# Tuning a minibinder against a GntR-type helix-turn-helix domain

The chemical problem at this site is how to cover a small nonpolar patch that is hemmed in by charged side chains and an exposed stretch of backbone. The target is an HTH gntR-type domain-containing protein from Actinomycetes, and the binder is a 91-residue miniprotein. All structures and binding outcomes here are computed predictions, not measurements.

Target sequence: MMEFDPTRPKWQQIADVIRQRIASGEYPARHLVSEVRLESEFGVARTTVRKATAELRDEGLIVTTRGMGSFVSDRNPPEGERQGAE

Starting binder: SLPDELERMAKKSNGDFDVLVYVLVEVIRMFAERKISRRRAERIFRLVRKEIKKSGNKEMARRLRKLVERKARKNGLPDLIPYFKKAVFGE

Structure prediction before any mutation:
Amino acid sequence: MMEFDPTRPKWQQIADVIRQRIASGEYPARHLVSEVRLESEFGVARTTVRKATAELRDEGLIVTTRGMGSFVSDRNPPEGERQGAE
Amino acid sequence: SLPDELERMAKKSNGDFDVLVYVLVEVIRMFAERKISRRRAERIFRLVRKEIKKSGNKEMARRLRKLVERKARKNGLPDLIPYFKKAVFGE
């Protein structure tokens, strides 16, 4: 059971937790980030969860695929330069 | 402590984007909240810079640069963007 710090917005603290789970590998690449499960886990409204996930999306940690949901991004972006036969 | 954990994570990141994002977001937030000393924050930034350089991943560096700008603004520190860029990327 999570106890929120009253001096910070709940959505920010939720984003902190999820960001840490991603960084630690608890949420691997392509892990489904379920709004319904997050609402239940943290005991908050849908809009609060959506603020948290929007922040993680802006950070490049999750991607949303229309009709599929939100998923943890691949761990490293492509380097952006020609790689040849790699 | 959280600063100790962030320092350890930076050292063990092996240039992983999601780890470096977590470290940068948390350090910038704590800097804005005055919950981390400037000296400790700069030590962590130097570790992140070392890992970015070692990775050689230009796209990752570009995304992290954009992240640092965005987080500085969101935390009310737009005037410190040049400082953060110097600390994290060497300019």

In the starting model, binder helix 2 lies across the target's Arg19, Ile22, Ala23 and Leu61. Helix 4 faces the target's acidic Glu55, Asp58 and Glu59, as well as the loop around Pro77. Each mutant is built on the running best and compared with it.

## E5L, V19I and E59A

Binder Glu5, in helix 1, hydrogen-bonds to target Gln20. Val19 in helix 2 rests on target Ala23, and Glu59 in helix 4 on target Pro77. The modeled complex suggests that the three substitutions together loosen binding severely, so the starting design stays.

No reliable pose emerges. Isoleucine may crowd the fit against Ala23, but the three changes cannot be separated.

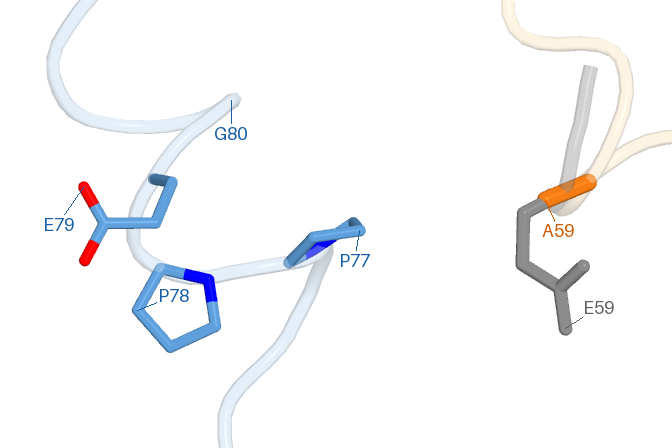
E59A beside target Pro77, Pro78 and Glu79, with the old side chain gray, the new one orange and target residues blue. The close-ups each come from a single predicted structure, whose polar contacts are dashed; the text follows the consensus of the predictions, so the two can differ.

## D18N

Binder Asp18, early in helix 2, touches target Ile22 and forms a salt bridge with target Arg75. Placed in the running best, D18N shifts predicted binding favorably and is carried forward.

Asn18 gives up the salt bridge but keeps Ile22, adds Leu61 and hydrogen-bonds to the backbone of target Ser73. Binder Phe17 also trades a backbone hydrogen bond with target Asn76 for one with Arg75. Beside nonpolar residues, an amide is probably cheaper to desolvate than a carboxylate, and it can donate a hydrogen bond.

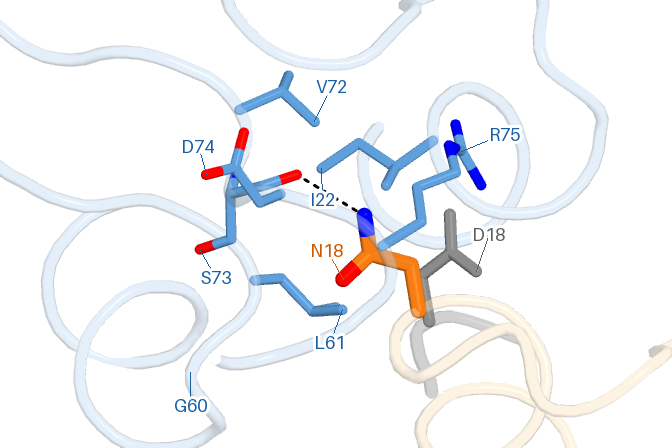
D18N with target Ile22, Leu61, Ser73 and Arg75.

## Y22L

Binder Tyr22, in the middle of helix 2, lies against target Arg19, Gln20 and Ala23. With Y22L, predicted binding improves, and this mutant becomes the running best.

Leu22 covers the same residues, so the aromatic ring appears dispensable. Binder Arg29 gains a salt bridge with target Asp16, while binder Met9 loses touch with target Ala23. The helix may settle a little differently, although the contacts give no firm explanation.

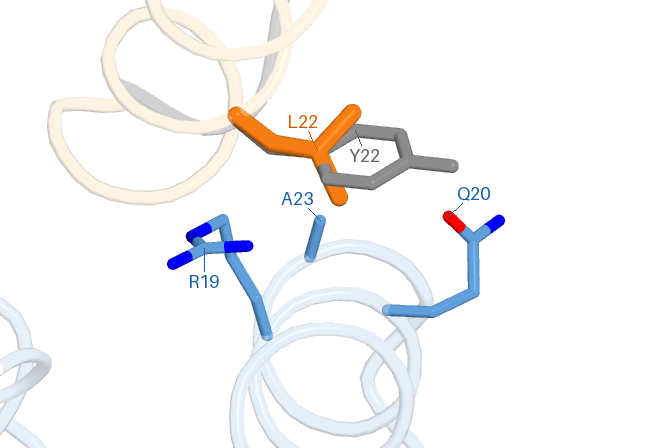
Y22L against target Arg19, Gln20 and Ala23.

## V25E

Binder Val25, a turn further along, sits against target Arg19 and Glu59. Compared with the running best, V25E is predicted to be far worse and is dropped.

The complex no longer has a dependable pose. Glutamate could in principle pair with Arg19, but it would probably be partly buried next to the target's own Glu59 carboxylate.

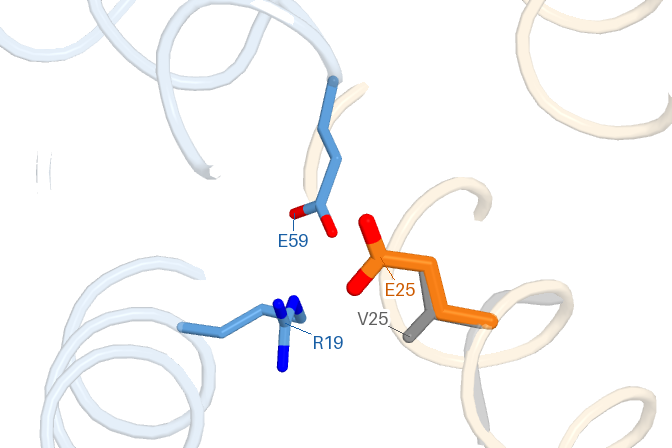
V25E laid onto the earlier design's pose, with target Arg19 and Glu59.

## R63L

Binder Arg63, in helix 4, leans on target Pro77. Predicted affinity after R63L turns out lower, and arginine stays.

The pose moves, and Leu63 meets target Arg75 instead. Binder Asp16 loses its salt bridge to Arg75, and binder Phe17 loses its backbone hydrogen bond there. Leucine may pull this loop out of an arrangement that suits its other partners.

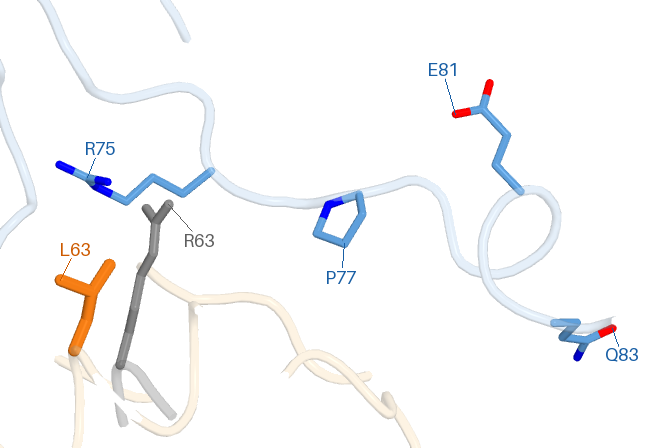
R63L with target Arg75, Pro77, Glu81 and Gln83.

## R29Q

Binder Arg29, late in helix 2, forms a salt bridge with target Asp16 but lies near the like charges of target Arg8 and Arg19. The modeled complex suggests that R29Q loosens binding, so it is not kept.

Gln29 only grazes target Arg8 and Gln12. In this background, relieving the repulsion apparently does not pay for leaving Asp16 without its partner.

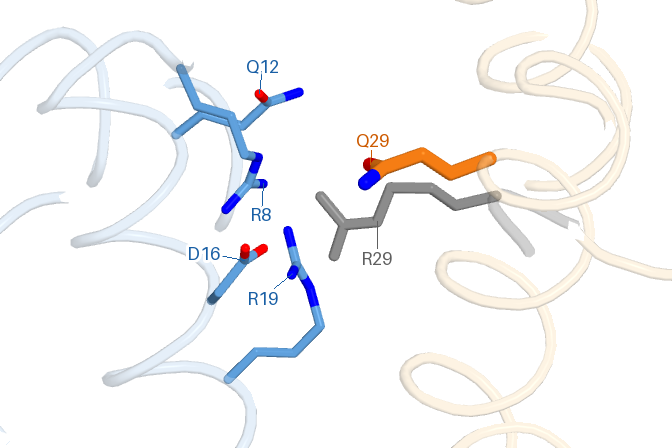
R29Q with target Arg8, Gln12, Asp16 and Arg19.

## G15T, L22Y and E26M

Binder Gly15, in the loop before helix 2, brushes target Arg75. Leu22 covers target Arg19, Gln20 and Ala23, and Glu26 sits close to the like charge of target Asp16. Placed in the running best, this trio shifts predicted binding favorably, and all three are carried forward.

Met26 rests against Asp16, Tyr22 resumes its earlier contacts, and Thr15 lightly touches Arg75 and Asn76. Binder Met9 regains target Ala23, and binder Glu33 pairs with target Arg8. Removing an acid from beside an acid is a plausible source of the gain, but no mutant isolates it. In particular, this does not show that tyrosine beats leucine.

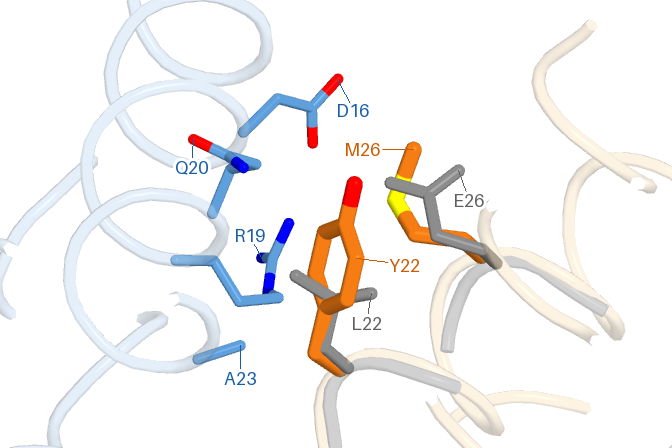
L22Y and E26M with target Asp16, Arg19, Gln20 and Ala23.

## K58P

Binder Lys58, at the start of helix 4, forms a salt bridge with target Glu81. With K58P, predicted binding is essentially unaffected, and the running best stands.

Pro58 only skims target Glu79. The lost ion pair is probably exposed and worth little, and proline is often tolerated in the first turn of a helix.

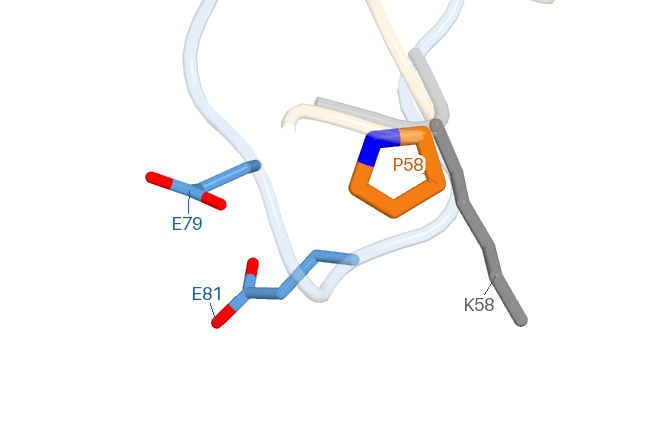
K58P near target Glu79 and Glu81.

## E33R

Binder Glu33, at the far end of helix 2, forms a salt bridge with target Arg8. E33R comes out about equivalent to the running best in the prediction and is not adopted.

Arg33 now places a positive charge near Arg8. Tolerance of a full charge reversal suggests a peripheral pair that water screens well.

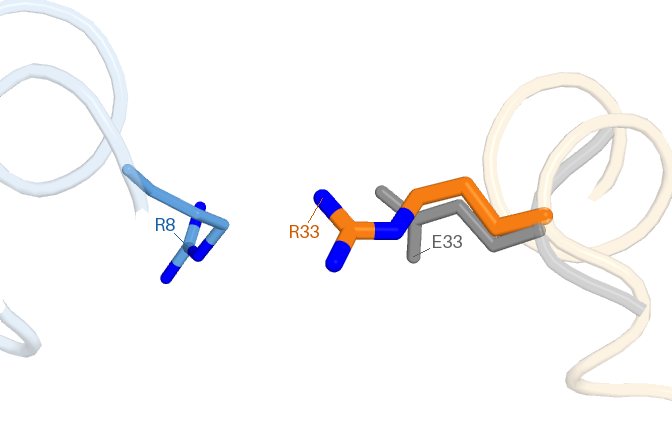
E33R beside target Arg8.

## M9Q

Binder Met9, in helix 1, touches target Ala23. Predicted affinity after M9Q turns out about unchanged, so methionine stays.

Gln9 makes only glancing contact with target Ala23 and Ser24, while binder Glu5 recovers its hydrogen bond to target Gln20. The methionine contact seems either minor or easily offset.

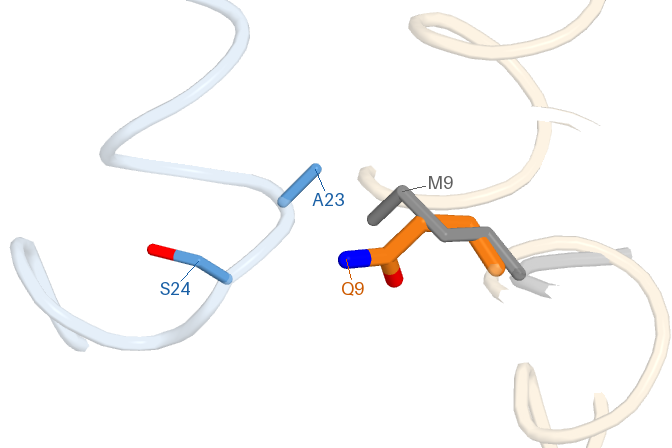
M9Q near target Ala23 and Ser24.

## N14G, F17R and R29Q

Binder Asn14 is a loop residue with no steady partner on the target. Phe17 lies against target Gly60 and Pro77 and makes a backbone hydrogen bond with Arg75. Arg29 touches target Gln12 and pairs with Asp16. The modeled complex suggests that these substitutions together do not appreciably change binding, and none is kept.

Gly14 stays out of contact. Arg17 hydrogen-bonds to the backbone of target Gly60 and Asp74, while binder Asn57, Met60 and Arg63 let go of target Pro77. Gln29 now hydrogen-bonds to Gln12 and Asp16, which it did not do in the earlier single mutant. New polar contacts may balance the lost packing.

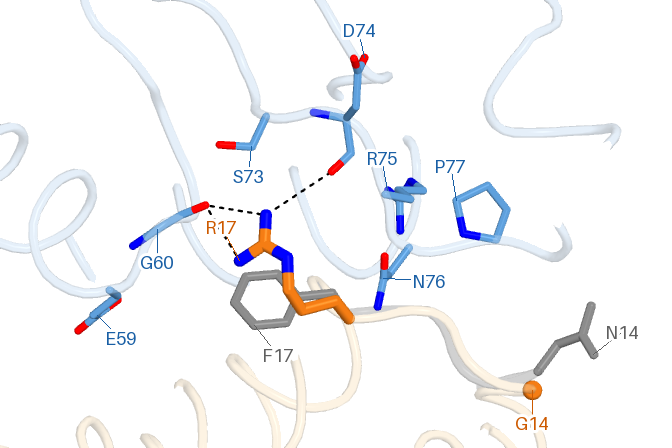
F17R and N14G with target Gly60, Asp74, Arg75 and Pro77.

## R29E, K58D and L67T

Binder Arg29 pairs with target Asp16, and Lys58 with target Glu81. Leu67, in helix 4, rests against target Glu59. Placed in the running best, this set shifts predicted binding very unfavorably and is discarded.

The model finds no convincing pose. Both charge reversals would put an acid near a target acid, and threonine is smaller than leucine and less comfortable in a helix. Any of these could contribute.

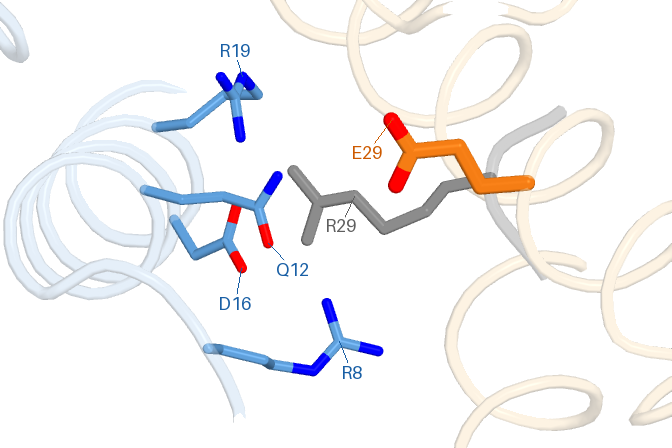
R29E laid onto the earlier design's pose, with target Arg8, Gln12, Asp16 and Arg19.

## M9F, N18R and R29Q

Binder Met9 touches target Ala23. Asn18 contacts target Ile22, Leu61 and the Ser73 backbone, and Arg29 pairs with target Asp16. With this combination, predicted binding is about the same, and the running best remains.

Phe9 spans target Ala23 and Ser24. Arg18 preserves the asparagine's contacts and extends to Asp74 and Arg75. Gln29 again hydrogen-bonds to Asp16, consistent with glutamine being acceptable when it engages that acid, though the other substitutions could mask a cost.

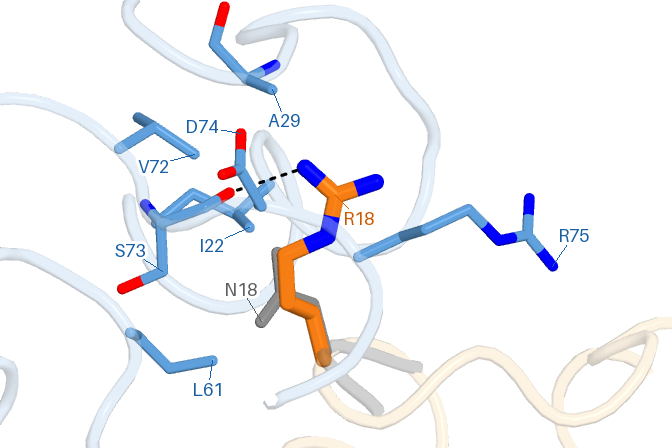
N18R in the triple mutant, with target Ile22, Leu61, Ser73, Asp74 and Arg75.

## E5K

Binder Glu5 makes only slight contact with target Gln20 in the running best. E5K is computed to be roughly equivalent and is not carried forward.

Lys5 is just as loosely associated with Gln20. This edge of helix 1 appears indifferent to the sign of the charge.

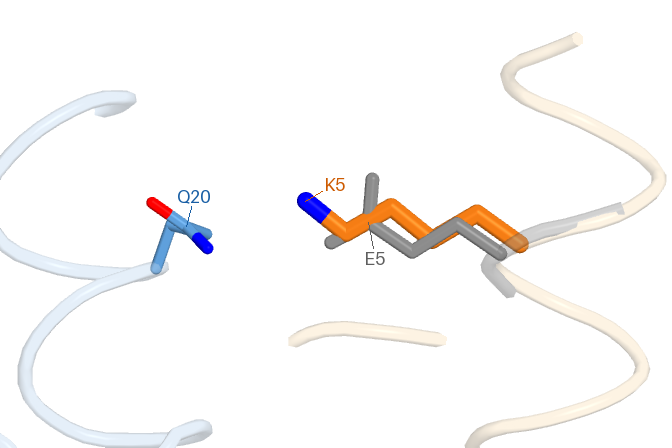
E5K near target Gln20.

## L67H

Binder Leu67 lies against target Glu59. Predicted affinity after L67H turns out much lower, so leucine stays.

His67 keeps that contact and even adds a hydrogen bond to the Glu59 backbone. Binder Glu33 loses its salt bridge with target Arg8, but E33R loses it without predicted harm, so the contacts do not explain the drop. A polar ring may be costly to bury here, or may disturb the binder's own helix packing.

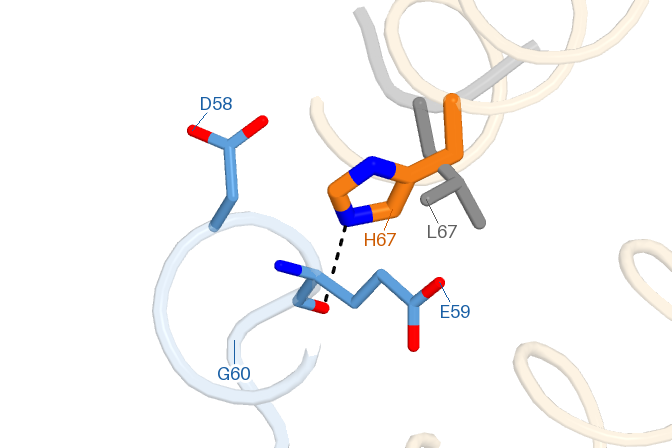
L67H with target Asp58, Glu59 and Gly60.

## Y22D, E33K and K71Q

Binder Tyr22 covers target Arg19, Gln20 and Ala23, and Glu33 pairs with target Arg8. Lys71, in helix 4, forms salt bridges with target Glu55 and Glu59. The modeled complex suggests that these substitutions loosen binding drastically, and they are dropped.

No trustworthy pose remains. Since position 33 tolerates arginine, suspicion falls on the short, charged Asp22 and the loss of the Lys71 charge, although neither is tested alone.

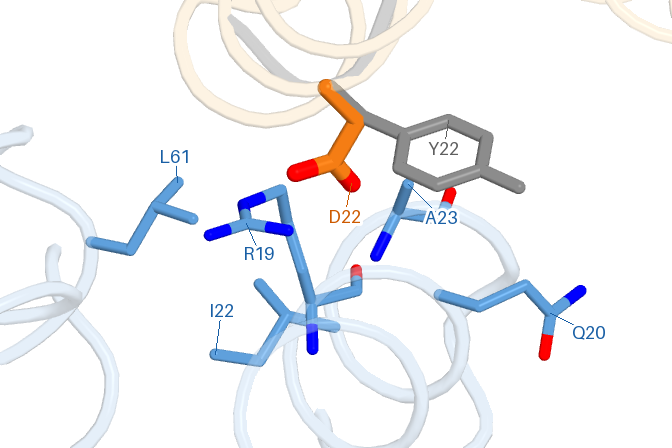
Y22D laid onto the earlier design's pose, with target Arg19, Gln20, Ile22, Ala23 and Leu61.

## N18R

Binder Asn18 touches target Ile22 and Leu61 and hydrogen-bonds to the Ser73 backbone. Placed alone in the running best, N18R leaves predicted binding about where it was, and asparagine stays.

Arg18 keeps those interactions and reaches target Asp74 and Arg75, where added contact may be offset by repulsion between the arginines. Both asparagine and arginine can donate a side-chain hydrogen bond, which the original aspartate cannot.

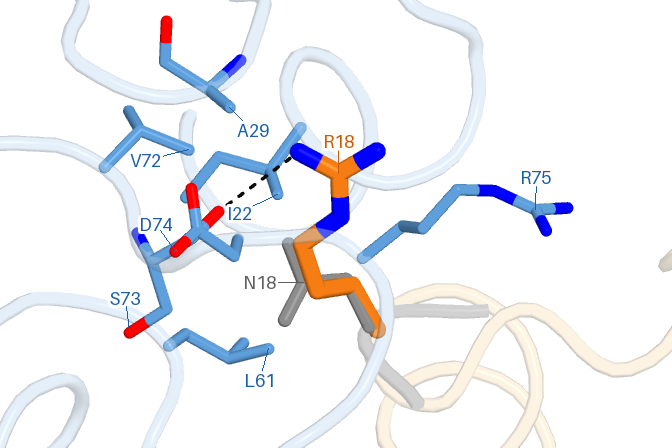
N18R alone, with target Ile22, Leu61, Ser73, Asp74 and Arg75.

## The final design

The best design carries G15T, D18N and E26M, with position 22 back at tyrosine. Its interface is modeled confidently, and it is predicted to bind far better than the starting design.

Final binder: SLPDELERMAKKSNTDFNVLVYVLVMVIRMFAERKISRRRAERIFRLVRKEIKKSGNKEMARRLRKLVERKARKNGLPDLIPYFKKAVFGE

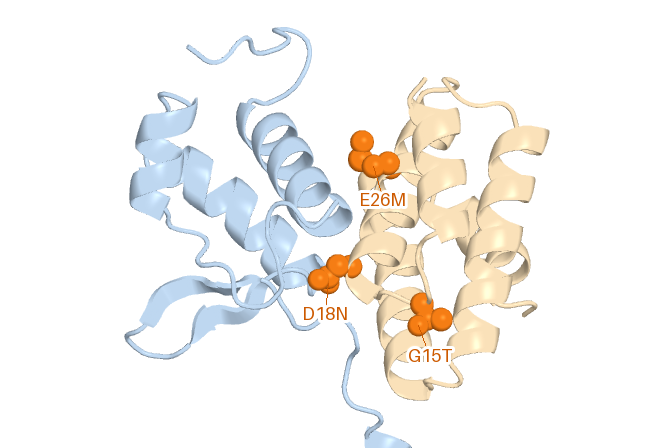
The final complex, with the target pale blue, the binder pale orange and side chains that differ from the start as orange spheres.

## What this target wants

The predictions favor a largely nonpolar face on binder helix 2, with Val19, Val21, Val25 and tyrosine or leucine at position 22 covering target Arg19, Ala23 and Leu61. Position 18 does best with a hydrogen-bond donor, asparagine or arginine, that reaches the target's Ser73 backbone while touching Ile22 and Leu61. Near target Asp16, the favored design has an uncharged Met26 and an Arg29 that pairs with the acid.

On helix 4, the predictions favor keeping Arg63 against target Pro77 and Leu67 against target Glu59. Binder Arg70, Lys71 and Lys74 complement the target's acidic helix, although none is tested alone. Binder positions 5, 9, 33 and 58 look permissive, and the salt bridges at 33 and 58 appear expendable.

The clearest things to avoid are acids at binder positions 18 and 25, leucine at 63 and histidine at 67. Acids at 22, 26 and 29 are also suspect, on evidence from combined substitutions only.